Engineer: The target is an MmcQ/YjbR family DNA-binding protein from Rhodococcus: MHAHCAALPDAELTHPFGPETSVYKTGGKIFAVLGAGDDGNDRLTLKCAPEHAEVLVGEHTHIVPGYHMNKRHWVTIRLDGDVPDGLVEDLIEESHALVHRKRGAR

The starting binder is: HLSRKEMLAIIDKMASDAIDYFEEMYGEIKDDASNDEKREFKGFMQSIHNPFAAMPPTKNSLELLKLLEKLMKELKIN

Computed backbone of the complex, before any changes:
Amino acid sequence: MHAHCAALPDAELTHPFGPETSVYKTGGKIFAVLGAGDDGNDRLTLKCAPEHAEVLVGEHTHIVPGYHMNKRHWVTIRLDGDVPDGLVEDLIEESHALVHRKRGAR
Amino acid sequence: HLSRKEMLAIIDKMASDAIDYFEEMYGEIKDDASNDEKREFKGFMQSIHNPFAAMPPTKNSLELLKLLEKLMKELKIN
Repeated sequence: MHAHCAALPDAELTHPFGPETSVYKTGGKIFAVLGAGDDGNDRLTLKCAPEHAEVLVGEHTHIVPGYHMNKRHWVTIRLDGDVPDGLVEDLIEESHALVHRKRGAR
Repeated sequence: HLSRKEMLAIIDKMASDAIDYFEEMYGEIKDDASNDEKREFKGFMQSIHNPFAAMPPTKNSLELLKLLEKLMKELKIN
């Protein structure tokens, strides 16, 4: 998933919490957090429209409200689960698009 | 492999990135989150504060510690 995040337009990688946590930004705004969770399993936290986040959390055991985030707008995906890679990639692109479109408004 | 100078530069860069991270995320939490979300975020701030406080100090790590202490104090939980 690192390569998919890094390939998006204007993506910038940062490491606020050490080399094992990757925080991806576009235009100075965070769109993805990738790294080990408290249980040692890889997790990906993404921005999401609230209505979509509600559906995802309801339909997928391995998608939960975003850790350490505003839980209406962020989801966390457990990457060692059964969430299809295609869905994960689509959600990364959706998060980037949400942040990229709104960076000029803030 | 790492010299002291290189280690301090890495800590300083991490702290700079962390300052930016918490300024953005606090702005999303402070006025638009439940009490449980605020408690979780405050716990996360503490979990980042403590390791940085145990590392050798740098310009940005001292600023990060000041920021986190300020934000943990300011975060209103009803």

Analyst: All structures and binding outcomes here are predictions, with no measurements behind them.

Engineer: What happens on changing the binder's glutamate 40 to tyrosine? In helix 2, it hydrogen-bonds to the target's His68 backbone and forms a salt bridge with Lys71.

Analyst: The mutant underperforms the starting design in silico. Tyrosine contacts target Tyr67 and His68, but both original bonds disappear, suggesting that aromatic packing cannot make up for the carboxylate.

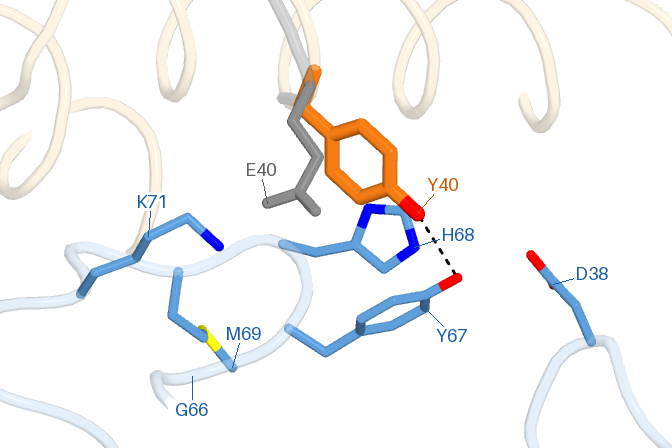
Glutamate 40 to tyrosine near target Tyr67, His68 and Lys71, with the old side chain gray, the new one orange and target residues blue. The close-ups each come from a single predicted structure, whose polar contacts are dashed; only those that persist from model to model count as bonds in the text.

Engineer: And methionine 25 to valine, in helix 1? It rests against target Ile30 and Met69.

Analyst: The predicted effect is about neutral, so the starting design remains the current lead. Valine reaches only Met69, so the longer side chain seems dispensable.

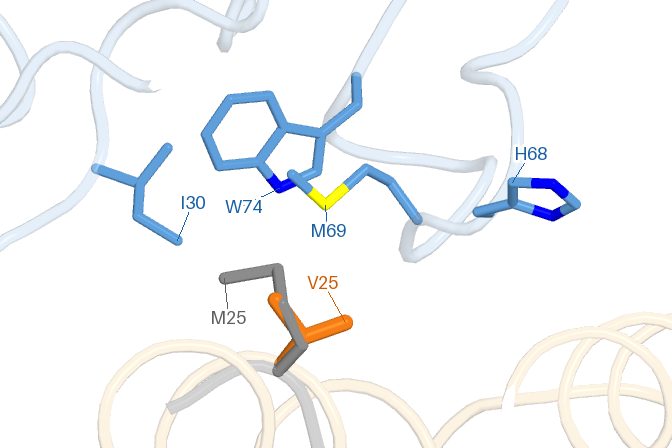
Methionine 25 to valine beside target Ile30 and Met69.

Engineer: What about methionine 14 to glutamine, tyrosine 21 to leucine and glutamate 37 to aspartate? On the target, the methionine touches Gly18, the glutamate Lys71, and the tyrosine Pro16, Phe17, Val23 and Ile30.

Analyst: The predicted effect is strongly negative. Glutamine shifts to Pro16, aspartate stays against Lys71, and leucine loses Val23. Poorer filling of this hydrophobic patch may contribute, though no replacement is isolated.

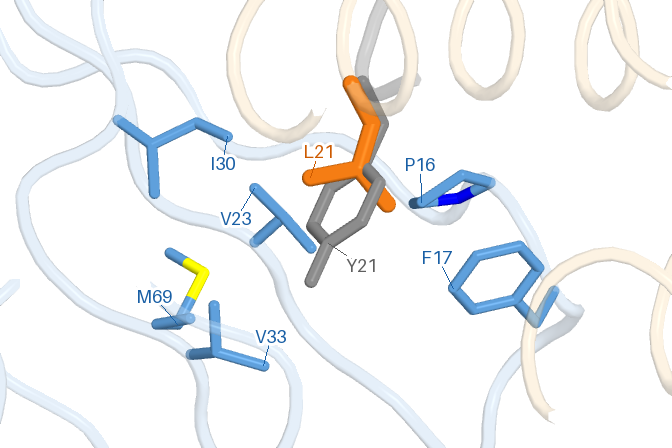
Tyrosine 21 to leucine among target Pro16, Phe17, Val23 and Ile30.

Engineer: Take aspartate 17 to glutamate, alanine 18 to glycine and phenylalanine 44 to valine. The aspartate contacts target Thr14, His15 and Pro16, the alanine Pro16, and the phenylalanine Phe17 and His68.

Analyst: This underperforms by a wide margin in silico. Glutamate preserves its position's contacts, but glycine only grazes Pro16 and valine misses Phe17. Lost packing and glycine's tendency to loosen helices are both plausible causes.

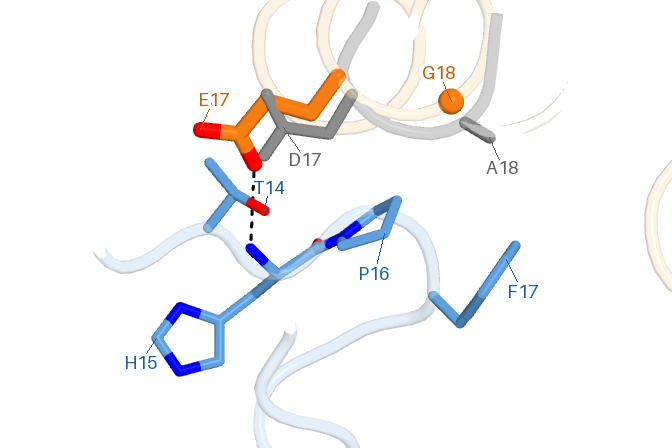
Aspartate 17 to glutamate and alanine 18 to glycine along target Thr14 through Phe17.

Engineer: How about glutamate 37 to arginine, phenylalanine 44 to methionine and isoleucine 48 to threonine? The first lies against target Lys71, and the others share target Phe17.

Analyst: Their predicted effect is negative. Both Phe17 contacts survive, while arginine bonds to the target backbone at Pro65 and Gly66. Binder Asp32 and Glu40 lose their salt bridges, perhaps because added positive charge disturbs their pairing with a basic loop.

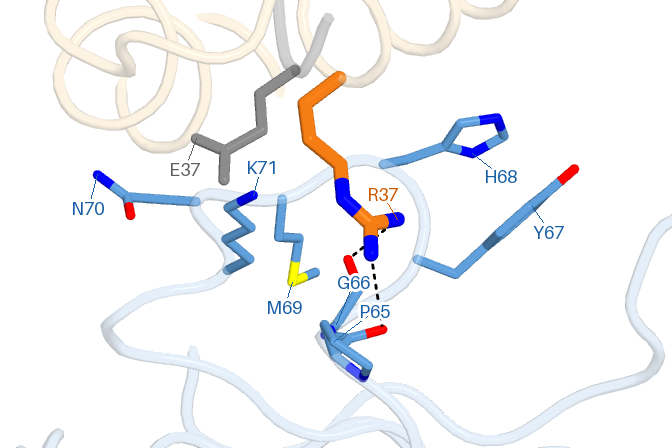
Glutamate 37 to arginine near target Pro65, Gly66 and Lys71.

Engineer: What does glutamate 24 to valine do? It lies along target Lys29 and Ile30, hydrogen-bonding to the latter's backbone.

Analyst: In silico, it underperforms the current lead. Valine loses those contacts and merely brushes target Gly28. The position apparently needs both reach and a hydrogen-bond acceptor.

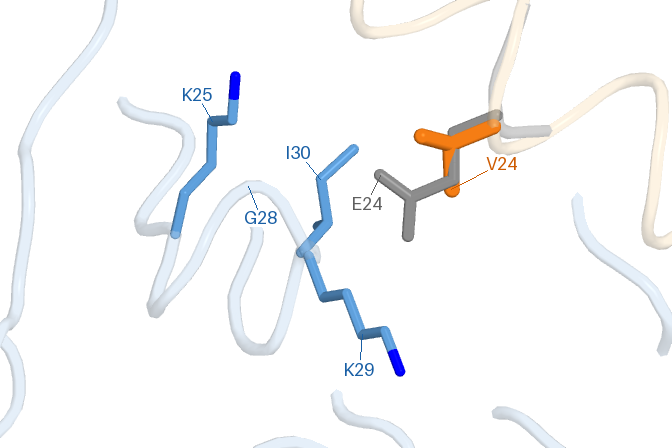
Glutamate 24 to valine beside target Gly28, Lys29 and Ile30.

Engineer: Consider phenylalanine 22 to arginine, glutamate 37 to lysine and isoleucine 48 to proline. Both hydrophobic residues touch target Phe17, and the glutamate meets Lys71.

Analyst: The predicted effect is strongly negative, and no reliable binding pose emerges. Proline could break helix 2, and the new positive charges may suit neither the aromatic ring nor the target's lysine.

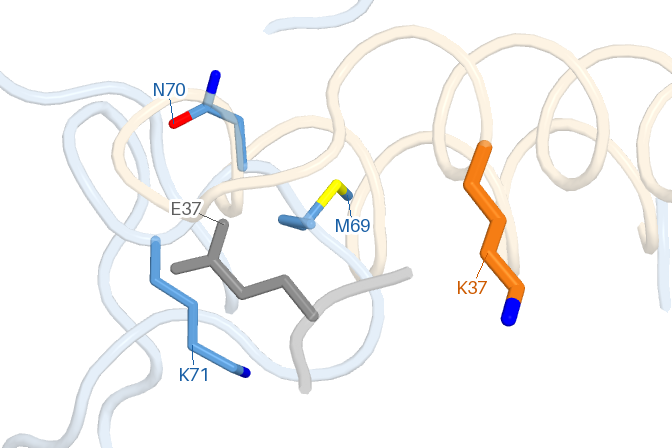
Glutamate 37 to lysine, overlaid on the earlier design's pose, near target Met69, Asn70 and Lys71.

Engineer: And methionine 14 to leucine, glutamate 24 to leucine and aspartate 32 to arginine? Their target partners are, respectively, Gly18, Lys29 with Ile30, and Asn70 with Arg72.

Analyst: The mutant underperforms severely in silico and cannot be placed with confidence. Leucine cannot supply glutamate's hydrogen bond, and arginine may turn the attraction to Arg72 into repulsion.

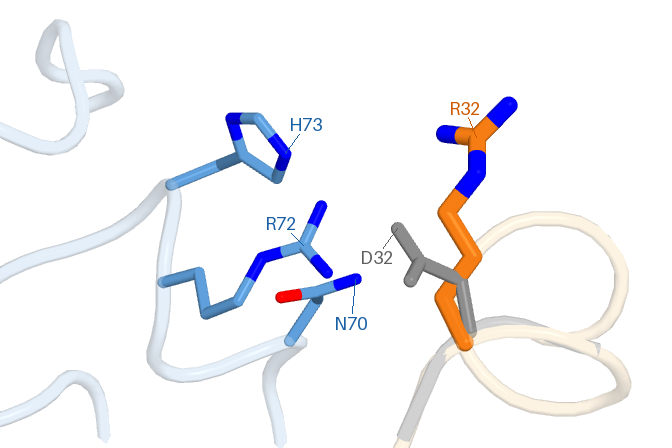
Aspartate 32 to arginine, overlaid on the earlier design's pose, near target Asn70, Arg72 and His73.

Engineer: What of alanine 18 to valine, methionine 25 to tyrosine and glutamate 40 to glutamine? They contact target Pro16, Ile30 with Met69, and His68 with Lys71, respectively.

Analyst: There is a large negative predicted effect, with the docking left uncertain. Extra bulk might crowd helix 1 against the target, while glutamine lacks the charge for a salt bridge.

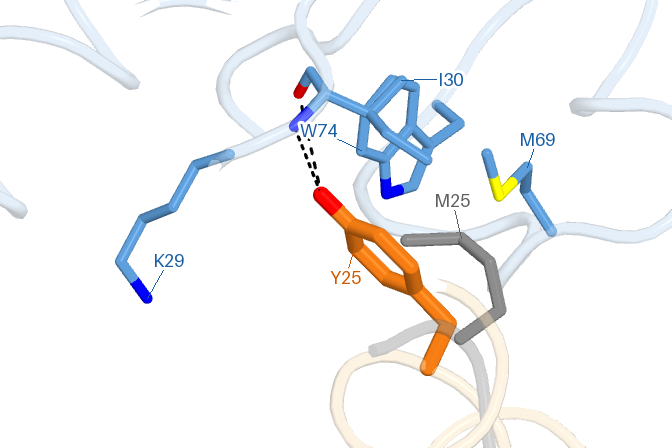
Methionine 25 to tyrosine near target Ile30, Met69 and Trp74.

Engineer: How does glutamate 37 to asparagine fare? The glutamate leans on target Lys71.

Analyst: It outperforms the starting design in silico and becomes the current lead. Asparagine keeps that contact and hydrogen-bonds to the backbone of target Met69 and Lys71. Its short amide, both donor and acceptor, probably matches this exposed loop backbone. Binder Tyr21 also gains a bond to the target's His68 backbone.

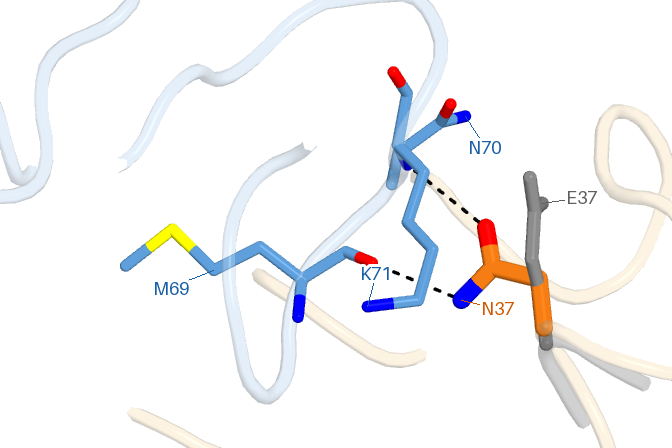
Glutamate 37 to asparagine beside target Met69, Asn70 and Lys71.

Engineer: On that lead, what about glutamate 28 to isoleucine, aspartate 32 to glutamate and phenylalanine 41 to glutamate? The first bonds to target Lys47, Asn70 and Trp74, the second to Asn70, Arg72 and His73, and the third touches His68.

Analyst: The predicted effect is strongly negative, leaving no dependable pose. Isoleucine cannot make side-chain hydrogen bonds, and lengthening the aspartate may misalign the same polar network, but the causes cannot be separated.

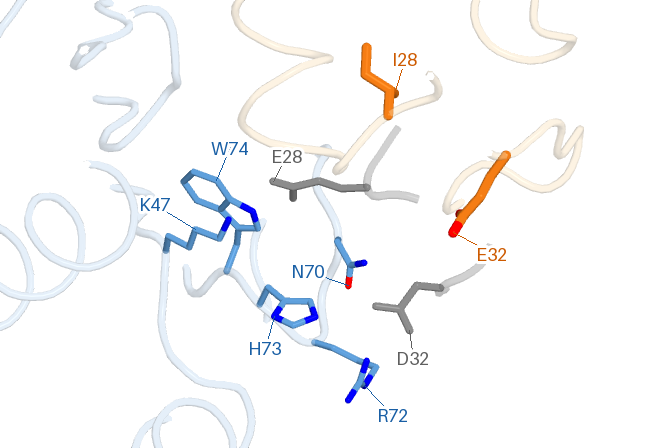
Aspartate 32 to glutamate and glutamate 28 to isoleucine, overlaid on the earlier design's pose, near target Lys47, Arg72 and Trp74.

Engineer: Take phenylalanine 22 to tyrosine, glutamate 40 to lysine and phenylalanine 41 to glutamate. The rings touch target Phe17 and His68, respectively, and the glutamate bonds to His68 and Lys71.

Analyst: This greatly underperforms in silico, with no trustworthy arrangement of the complex. Lysine facing target Lys71 may be repelled, and removing the ring beside His68 could add to the cost.

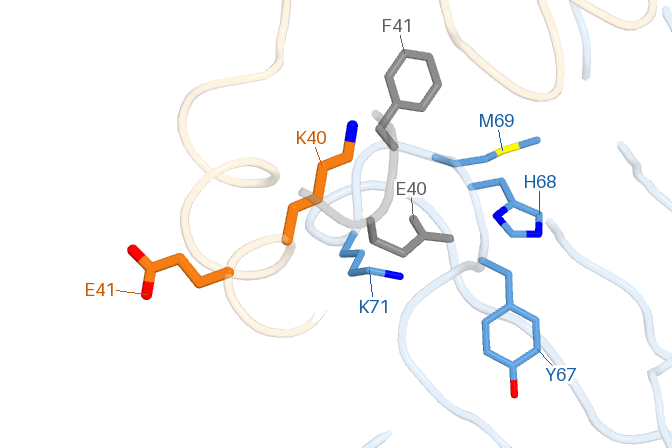
Glutamate 40 to lysine and phenylalanine 41 to glutamate, overlaid on the earlier design's pose, near target His68 and Lys71.

Engineer: And aspartate 17 to histidine, methionine 25 to valine and asparagine 37 to histidine? The aspartate touches target Thr14 and Pro16, the methionine Met69, and the asparagine bonds to Met69 and Lys71.

Analyst: Together they have a strongly negative predicted effect. The first two positions keep their partners, but binder His37 loses the Lys71 backbone bond. Its ring may fit the loop less well than the amide.

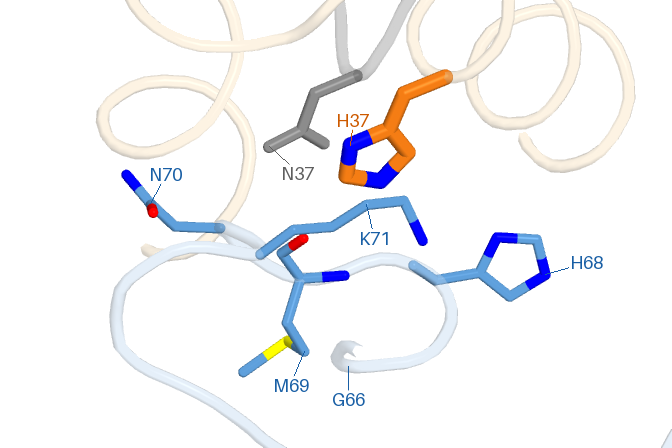
Asparagine 37 to histidine near target His68, Met69 and Lys71.

Engineer: Suppose aspartate 17 to histidine and methionine 25 to valine come with alanine 9 to glutamate instead. That alanine has no steady target contact.

Analyst: The predicted effect is positive, and all three enter the current lead. Binder Glu9 makes no lasting contact, His17 and Val25 keep their partners, and Ala18 gains target Phe17. The previous mutant gains that contact too, so the contacts don't explain the improvement. The comparison does suggest histidine 37 as that mutant's liability.

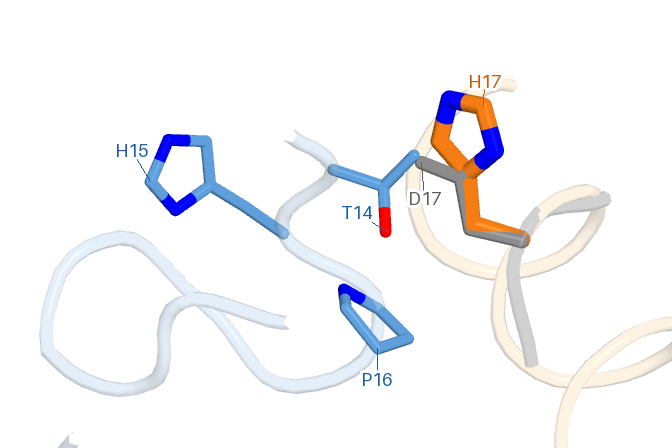
Aspartate 17 to histidine beside target Thr14, His15 and Pro16.

Engineer: What about arginine 4 to lysine, isoleucine 48 to lysine and asparagine 50 to aspartate? Only the isoleucine steadily touches the target, at Phe17.

Analyst: In silico the mutant underperforms heavily, and its placement is unresolved. Altered charges might disturb the binder's helices, but there are no reliable contacts to show why.

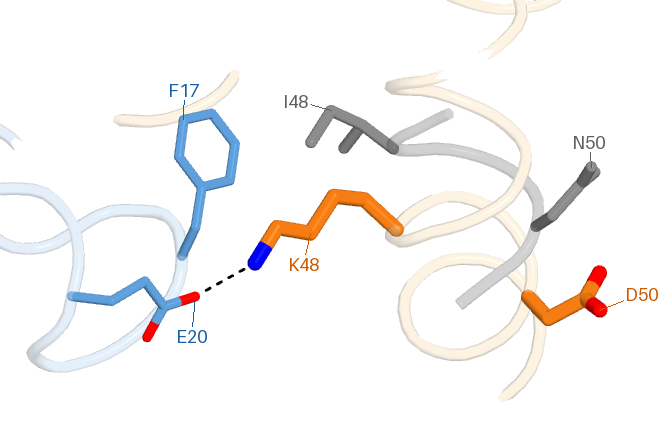
Isoleucine 48 to lysine and asparagine 50 to aspartate near target Phe17 and Glu20.

Engineer: Consider glutamate 24 to tryptophan, isoleucine 29 to leucine and glutamate 40 to asparagine. The glutamates bond to the target backbone at Ile30 and His68, and the isoleucine touches Met69 and Asn70.

Analyst: The predicted effect is sharply negative. Tryptophan lies against target Ile30, Met69 and Trp74, while leucine and asparagine only skim His68. The new packing probably cannot repay the loss of both backbone bonds and the salt bridge to target Lys71.

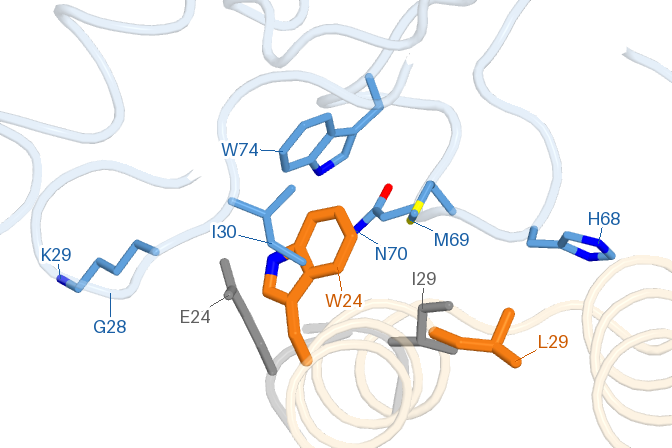
Glutamate 24 to tryptophan and isoleucine 29 to leucine near target Ile30, Met69 and Trp74.

Engineer: And isoleucine 48 to lysine, histidine 49 to tyrosine and alanine 53 to lysine? Again, only the isoleucine has a steady partner, target Phe17.

Analyst: This outperforms the current lead in silico, so all three carry forward. Binder Lys48 still touches Phe17, presumably through its hydrocarbon stem, and the other two make no steady contact. Binder Tyr21 gains target Val23 but loses His68 and Met69. These shifts don't clearly explain the gain.

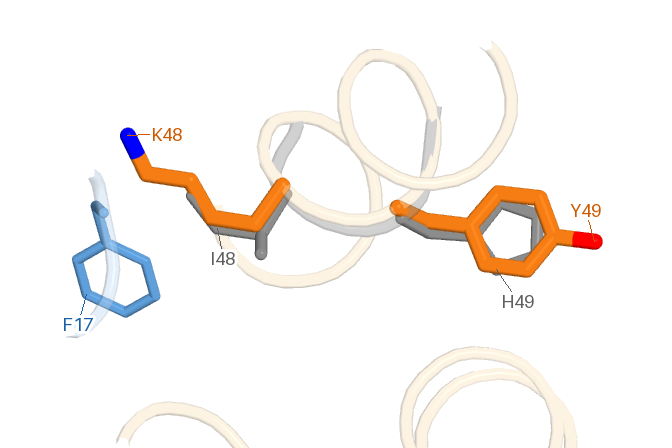
Isoleucine 48 to lysine and histidine 49 to tyrosine near target Phe17.

Engineer: How about histidine 17 to proline, phenylalanine 22 to alanine and glutamate 24 to threonine? They meet target Thr14 with Pro16, Phe17, and Lys29 with Ile30, respectively.

Analyst: A large negative effect is predicted. Proline retains only Pro16, alanine loses contact, and threonine touches Ile30 without the hydrogen bond. Binder Met14 gains contacts, apparently too little to offset those losses and a possible helix kink.

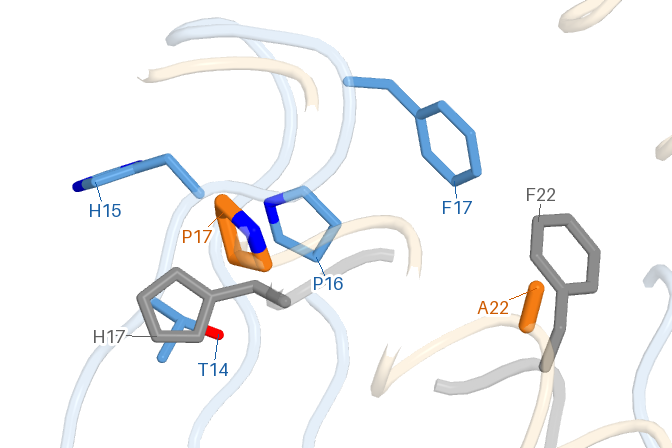
Histidine 17 to proline and phenylalanine 22 to alanine near target Thr14, Pro16 and Phe17.

Engineer: What of methionine 7 to glutamate, asparagine 37 to histidine and lysine 48 to isoleucine? The methionine has no steady partner, the asparagine bonds to target Met69 and Lys71, and the lysine touches Phe17.

Analyst: It underperforms by a wide margin in silico. Glutamate stays clear and isoleucine keeps Phe17, but histidine again loses the Lys71 backbone bond, and binder Asp32 loses hydrogen bonds too. That recurrence implicates histidine 37 without isolating it.

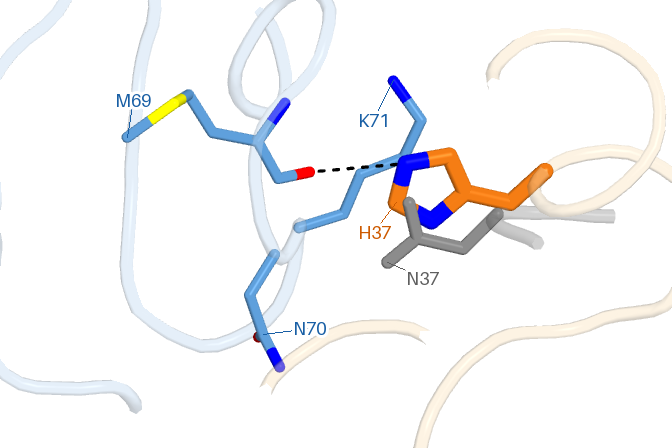
Asparagine 37 to histidine beside target Met69, Asn70 and Lys71.

Engineer: Which design is best overall?

Analyst: The current lead, carrying Glu9, His17, Val25, Asn37, Lys48, Tyr49 and Lys53. It far outperforms the start in silico, with a confidently predicted interface: HLSRKEMLEIIDKMASHAIDYFEEVYGEIKDDASNDNKREFKGFMQSKYNPFKAMPPTKNSLELLKLLEKLMKELKIN

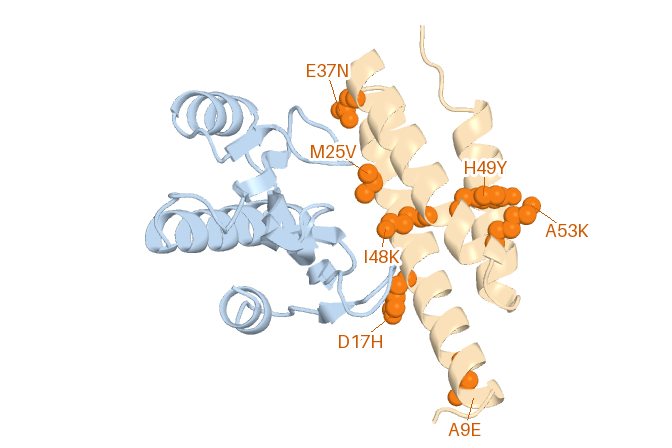
The final complex, with the target pale blue, the binder pale orange and side chains that differ from the start as orange spheres.

Engineer: What does this target want from a binder?

Analyst: The predictions favor hydrophobic cover for target Pro16, Phe17, Val23 and Ile30, supplied by the binder's small Ala18 and aromatic Tyr21, Phe22 and Phe44, with His17 and Lys48 alongside. Aliphatic binder residues Val25 and Ile29 cover target Met69.

They also favor well-matched polar side chains. Binder Asn37, the only gain traced to a single replacement, bonds to the target's loop backbone. Binder Glu24 reaches the target's Ile30 backbone, while binder Glu28, Asp32 and Glu40 engage target Trp74, Arg72 and Lys71, respectively.

The clearest things to avoid are replacements that remove the binder's glutamates at 24 and 40. Less certainly, since the evidence comes from combined replacements, the predictions disfavor shrinking the binder's interface aromatics, putting proline or glycine in its helices, histidine at 37, and positive charge at 32, 37 or 40, opposite the target's basic loop.